# Editing a minibinder against a Rhizobium GCN5 N-acetyltransferase

The starting design was an 89-residue minibinder directed at the N-acetyltransferase GCN5 from Rhizobium. All structures and binding outcomes here were predicted, not measured.

Target: MLVANWSGVPAGCIGFNAFDAQAGEIHKFYVDPAFRGRRIGHALMAAALDAIRQAAHRTALAHTTIYMAQAVALYEAFAFRRCEPFRTVPEEVRHTEIFLSRSI

Starting design: MKLNINGYEVIVDDKYKDDEDVLEMIDYGIFVINEVFGPIKTKFKVKFSKEKGKKKITIEPIDSKKLKIRIDVLLYPDGQLYPLIYIKN

Computed backbone of the complex, before any changes:
Amino acid sequence: MLVANWSGVPAGCIGFNAFDAQAGEIHKFYVDPAFRGRRIGHALMAAALDAIRQAAHRTALAHTTIYMAQAVALYEAFAFRRCEPFRTVPEEVRHTEIFLSRSI
Amino acid sequence: MKLNINGYEVIVDDKYKDDEDVLEMIDYGIFVINEVFGPIKTKFKVKFSKEKGKKKITIEPIDSKKLKIRIDVLLYPDGQLYPLIYIKN
């Protein structure tokens, strides 16, 4: 888990772990709305991707919801593309869940 | 009981004060509300229901006539949380 501070105040975080031997998955990506527009999300994402690369994974995975418009846009800006679900999604939330991947 | 999460006052039945699943669901629901609608100034109430194979809470403004939003947070046995946002007409 990486935490970003802005003037000593926690402003966002990003987590990541191994999904399997070839893929790392990003978790808990969040930037406090009060600190948006300061590119904190870009710094967190760059750090997580670097850590996944250092762990020798070949793929980065992300799972989010359509409600997280900023996170989706940031994933896409970092070359993530929408992909098929890599875990089971209940029918009632099929239309809200977004899966993304990219090569490392 | 009254919780303060990210500056939002949330009214929750006291019987859930030590229920880690319910508390996590509330925290995630307020996080999603703040992401989509923030900043707003309103107080929220929480209802809990146990459904077939999952837990569900509903978060909505105490005065829903003035702010017509509702979020359901679903917790499945594998630990996955899913938000569903509704906007009332």

The binder met the target with a helix and several strands. From helix 1, F31, V32, E35 and V36 covered a patch formed by target Y30, R36, Y67 and M68. On strand 6, P83 and I85 lay against target Y67, while Y82 and L84 reached target V93. K54, L74 and Y76, on strands 4 and 5, gathered around target E92.

## E35L and L74F

Binder E35 formed a salt bridge with target R36 and touched M68, while binder L74 rested against target E92. Modeled together, the edits appeared to impair binding.

L35 kept only target M68, and F74 hardly reached target E92. Lost polarity at 35 or a poorer fit at 74 could have been responsible.

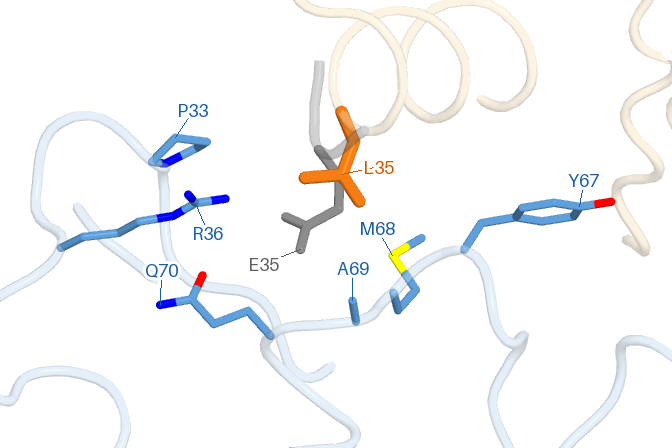
E35L near target R36, M68 and Q70, with the old side chain gray, the new one orange and target residues blue. Each close-up shows one of several predicted models, with close polar atoms joined by dashes; the description keeps to bonds found in a majority of the models.

## L84R

Binder L84 made a hydrophobic contact with target V93. The predicted outcome of this edit was a less stable complex.

R84 paired with target E92, which lost its contacts with binder K54 and L74. Despite gains along the helix, the arginine may have competed for a partner already well served.

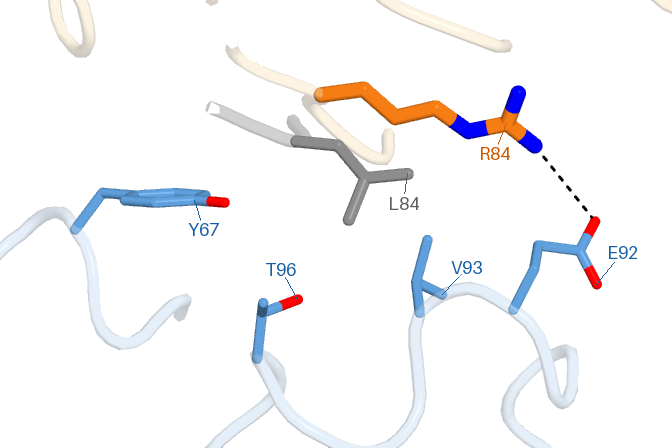
L84R with target E92 and V93.

## Q80I

Binder Q80, on strand 6, only grazed target H63. Following Q80I, the target was expected to be bound better than by the starting design.

I80 lay against target R87, plausibly using the nonpolar stretch of that long side chain. The edit was carried forward.

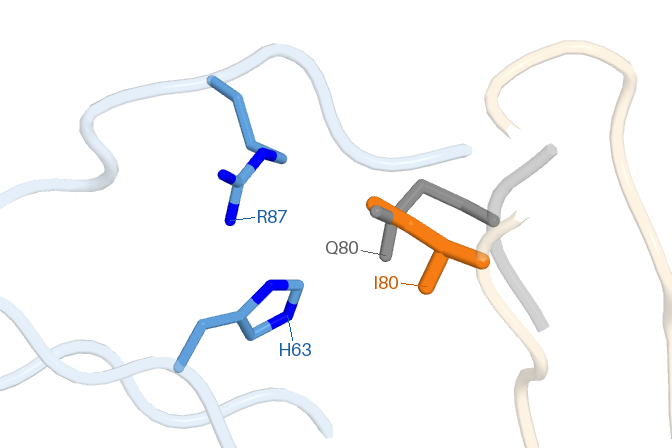
Q80I with target H63 and R87.

## F31Q and P83A

Binder F31 touched target Y30 and M68, and binder P83 touched target T65 and Y67. In the model, this pair appeared to enhance binding.

Q31 kept only target Y30, and A83 made little contact, but binder E35 gained a hydrogen bond to the backbone of target Q70. Smaller side chains may have let the helix settle. Both edits joined Q80I in the best design so far.

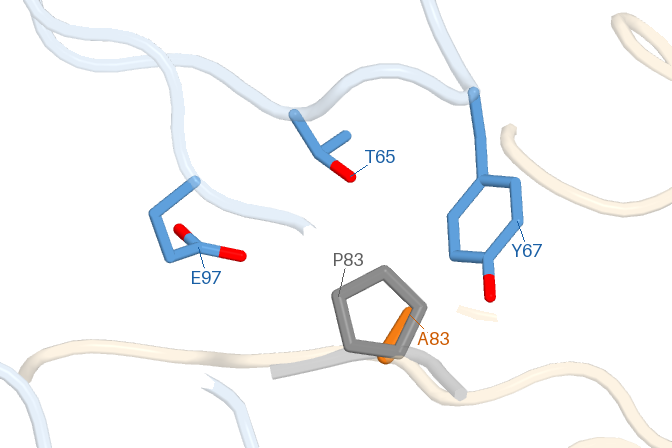
P83A with target T65, Y67 and E97.

## E24R, K54L and I85V

In the best design so far, binder E24 (helix 1) and K54 formed salt bridges with target K28 and E92, respectively. Binder I85 met target Y67 through packing and a backbone hydrogen bond. The computed outcome was a greatly destabilized complex.

V85 kept its contacts, but both bridges vanished, as did the hydrogen bond from binder Y76 to target E92. These polar losses probably mattered, although no edit was tested alone.

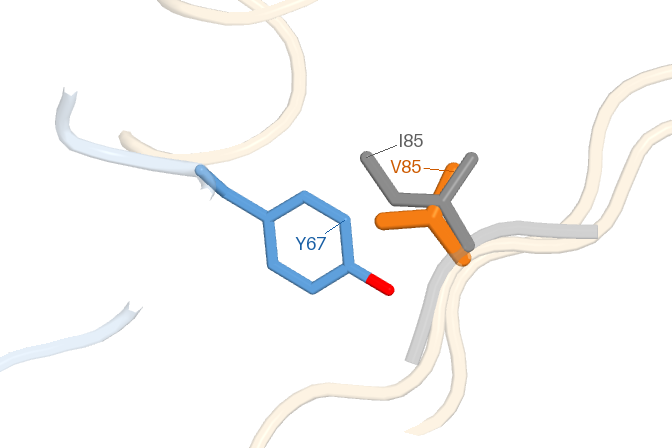
I85V beside target Y67.

## Q31F

Binder Q31 rested on target Y30, and this mutant restored the original phenylalanine. Afterward, the target was predicted to be bound worse than by the best design so far.

F31 regained target M68, but binder E24 lost target K28 and binder E35 lost target Q70. The rigid ring may have shifted the helix, gaining a local contact at the expense of others.

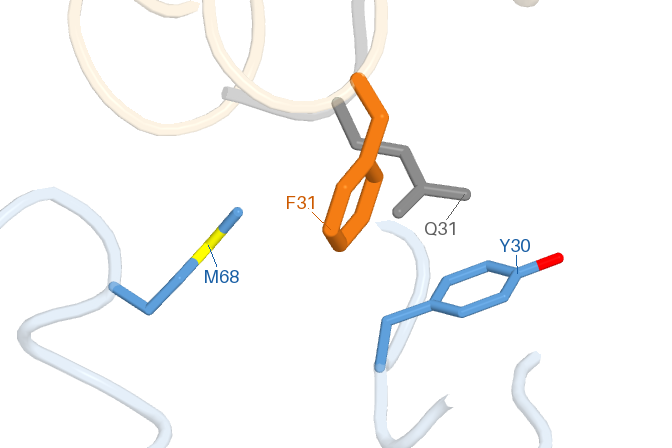
Q31F with target Y30 and M68.

## N34R

Binder N34, on helix 1, lay against target P33. The modeled arginine appeared to leave binding about the same.

R34 touched the same proline, and binder E35 lost its bond to target Q70. The added charge apparently found no partner, and N34 stayed.

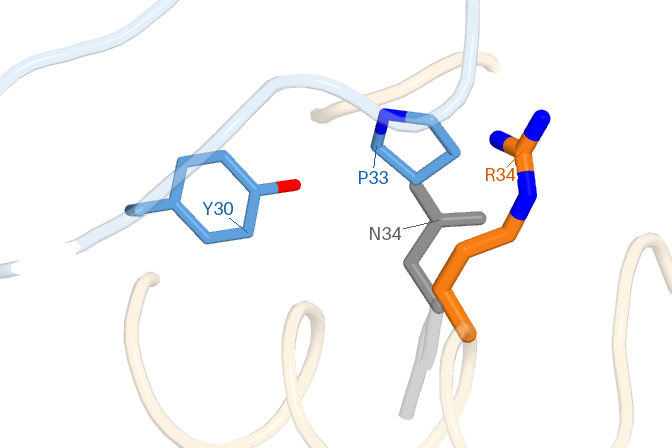
N34R with target Y30 and P33.

## Q31F and I85F

Binder Q31 contacted target Y30, and binder I85 contacted target Y67. The predicted result of placing phenylalanine at both was a much less stable complex.

The losses seen with Q31F alone recurred, while F85 kept the isoleucine's contacts. The larger drop suggested that a ring fitted poorly at 85, although the contacts did not show why.

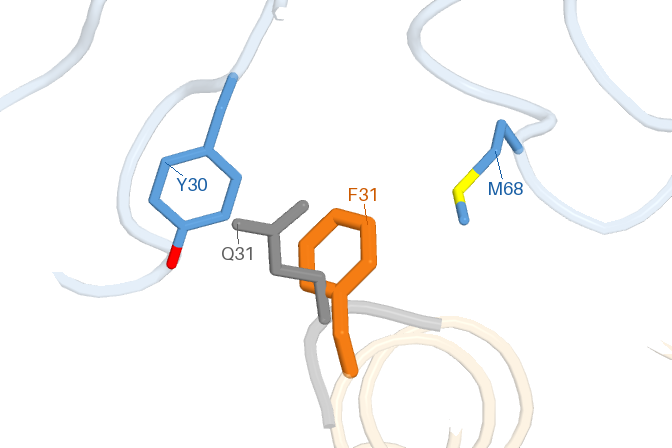
Q31F in the double mutant, with target Y30 and M68.

## E24D and E35F

Binder E24 paired with target K28, while binder E35 engaged target R36, M68 and Q70. Following these edits, the target was expected to be bound far worse than by the best design so far.

D24 lost its partner, perhaps because aspartate is shorter. F35 still touched the same residues, but binder V32 came away from target Y67, so the ring may have crowded this patch.

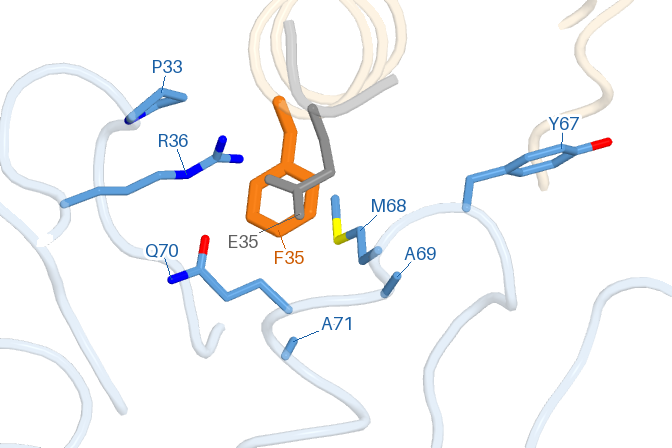
E35F with target R36, Y67, M68 and Q70.

## V32S, E35Y and Y76H

Binder V32 touched target Y67, and binder E35 bridged to target R36. Binder Y76 lay on target P90 and hydrogen-bonded to E92. Modeled together, the edits appeared to impair binding severely.

The binder could not be placed reliably, so its new contacts were unknown. Disturbing both the helix and strand patches may have been too much.

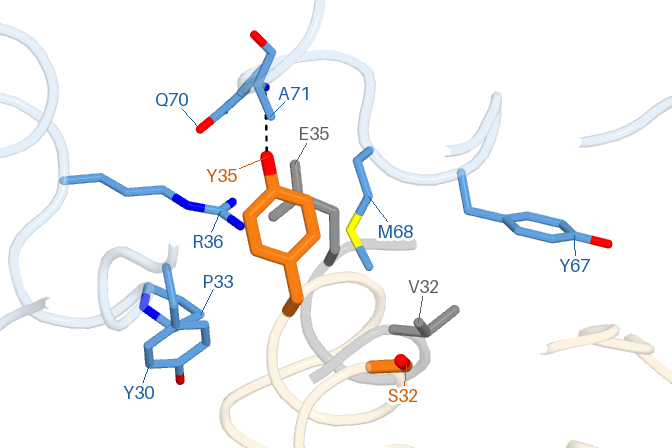
E35Y and V32S with target R36, Y67 and M68.

## E35G, Y82T and L84T

Binder E35 engaged target R36, M68 and Q70. Binder Y82 spanned target P90, V93 and E97, sharing V93 with binder L84. The computed outcome was a sharply destabilized complex.

No dependable arrangement emerged. Every edit shrank a side chain, probably removing useful packing, and glycine also tends to weaken helices.

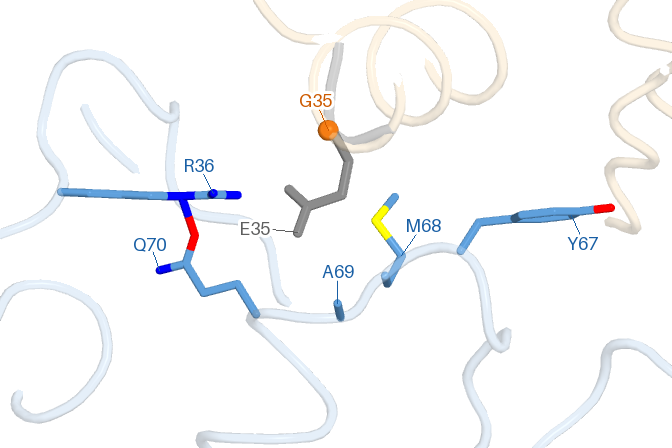
E35G laid onto the earlier design's pose, with target R36, M68 and Q70.

## K2I

Binder K2, on strand 1, had no lasting contact with the target. Following K2I, the target was predicted to be bound about as well as before.

I2 made no steady contact either, which likely explained the result, although binder E35 gained packing against target Q70. The edit was not kept.

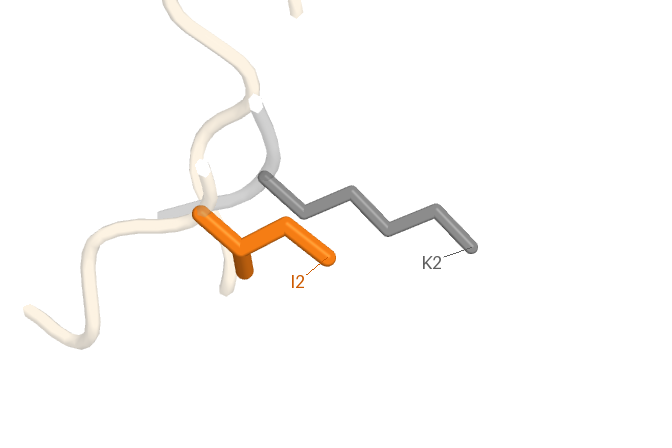
K2I, with no target residue near enough to draw.

## Q31M, I71L and I80Q

Binder Q31 and I80 touched target Y30 and R87, respectively, while I71 on strand 5 had no stable target partner. The modeled combination appeared to leave binding essentially unaffected.

M31 added target M68, Q80 now reached target R87, and binder E24 lost its salt bridge. Either that bridge and the isoleucine at 80 were dispensable here, or gains offset losses. None of these edits was carried forward.

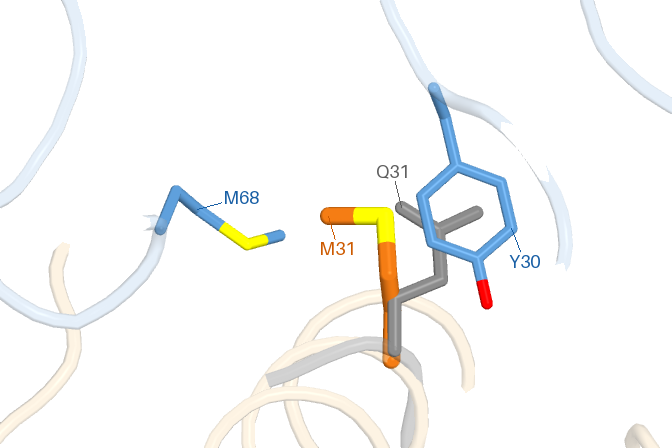
Q31M with target Y30 and M68.

## Y28F and I85W

Binder Y28, on helix 1, brushed target T65 and M68, and binder I85 sat against target Y67. The predicted outcome was a far less stable complex.

The mutant's placement was too uncertain to give contacts. Tryptophan may have been too bulky, echoing phenylalanine at 85, but the lost hydroxyl at 28 could also have contributed.

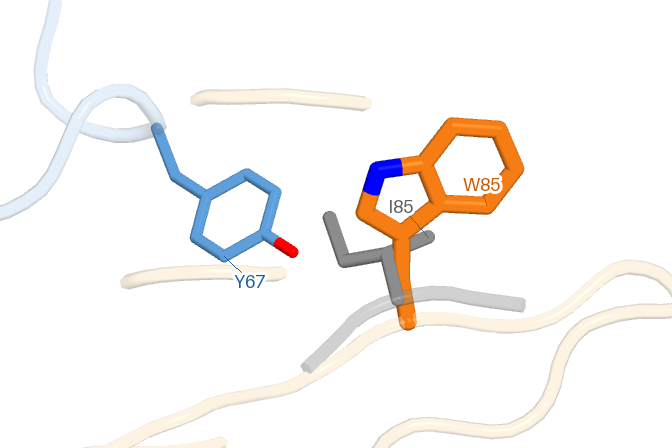
I85W beside target Y67.

## E35Q

Binder E35 had a salt bridge to target R36, a hydrogen bond to Q70 and packing against M68. With glutamine there, the target was expected to be bound about as well as by the best design so far.

Q35 kept only target M68, so neither polar link seemed essential. Earlier mutants at 35 may instead have suffered from altered shape, lost polarity or their accompanying edits. E35 stayed.

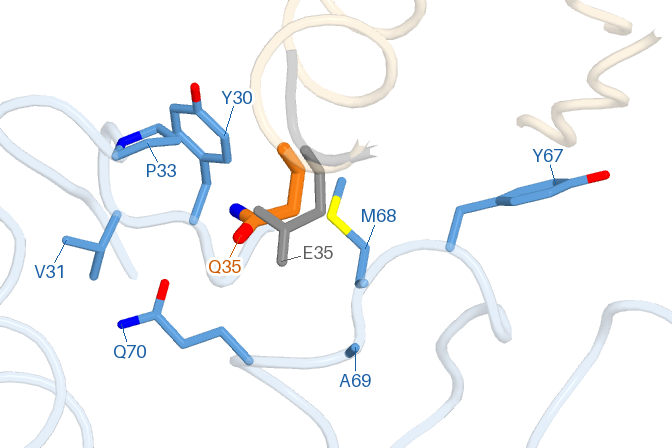
E35Q with target Y67, M68 and Q70.

## Y8F, E60T and I85L

Binder Y8 and E60, on strands 2 and 4, made no persistent target contacts, whereas binder I85 held target Y67. In the model, these edits appeared to enhance binding.

L85 preserved the packing and backbone hydrogen bond, F8 and T60 remained unengaged, and binder N34 gained a hydrogen bond to target D32. Leucine may have fitted the tyrosine better, but indirect effects of the other edits could not be excluded. All were kept.

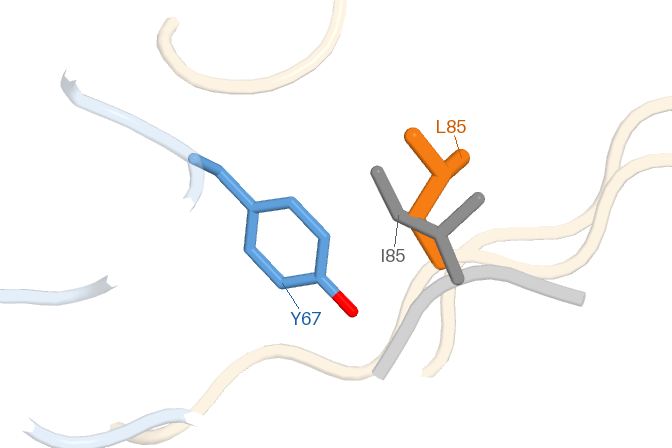
I85L beside target Y67.

## The resulting design

The best design overall carried Y8F, F31Q, E60T, Q80I, P83A and I85L. It was predicted to bind far better than the start, with a confidently modeled interface.

Final design: MKLNINGFEVIVDDKYKDDEDVLEMIDYGIQVINEVFGPIKTKFKVKFSKEKGKKKITITPIDSKKLKIRIDVLLYPDGILYALLYIKN

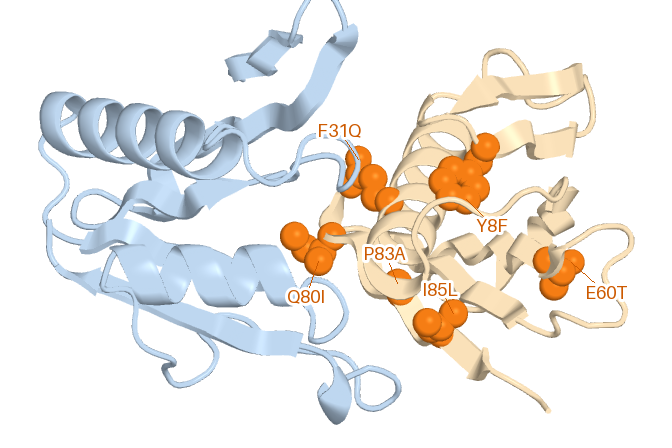
The final complex, with the target pale blue, the binder pale orange and side chains that differ from the start as orange spheres.

## What this target wants from a binder

The predictions favored medium-sized aliphatic side chains around target Y67, supplied by binder V32, V36 and leucine or isoleucine at 85. On the helix, they preferred glutamine to phenylalanine at 31, beside target Y30, and accepted glutamate or glutamine at 35, against target M68. Binder E24 and N34 added polar links to target K28 and D32.

Along the target stretch from R87 to V93, the favored design packed with binder L74, Y76, I80, Y82 and L84, while binder K54 and Y76 gave target E92 its polar partners.

The predictions argued against phenylalanine at binder position 31 and arginine at 84. On the less certain evidence of combined edits, they also disfavored aromatic rings at 35 or 85, smaller side chains at 32, 76, 82 and 84, and removing the salt bridges at 24 and 54 together.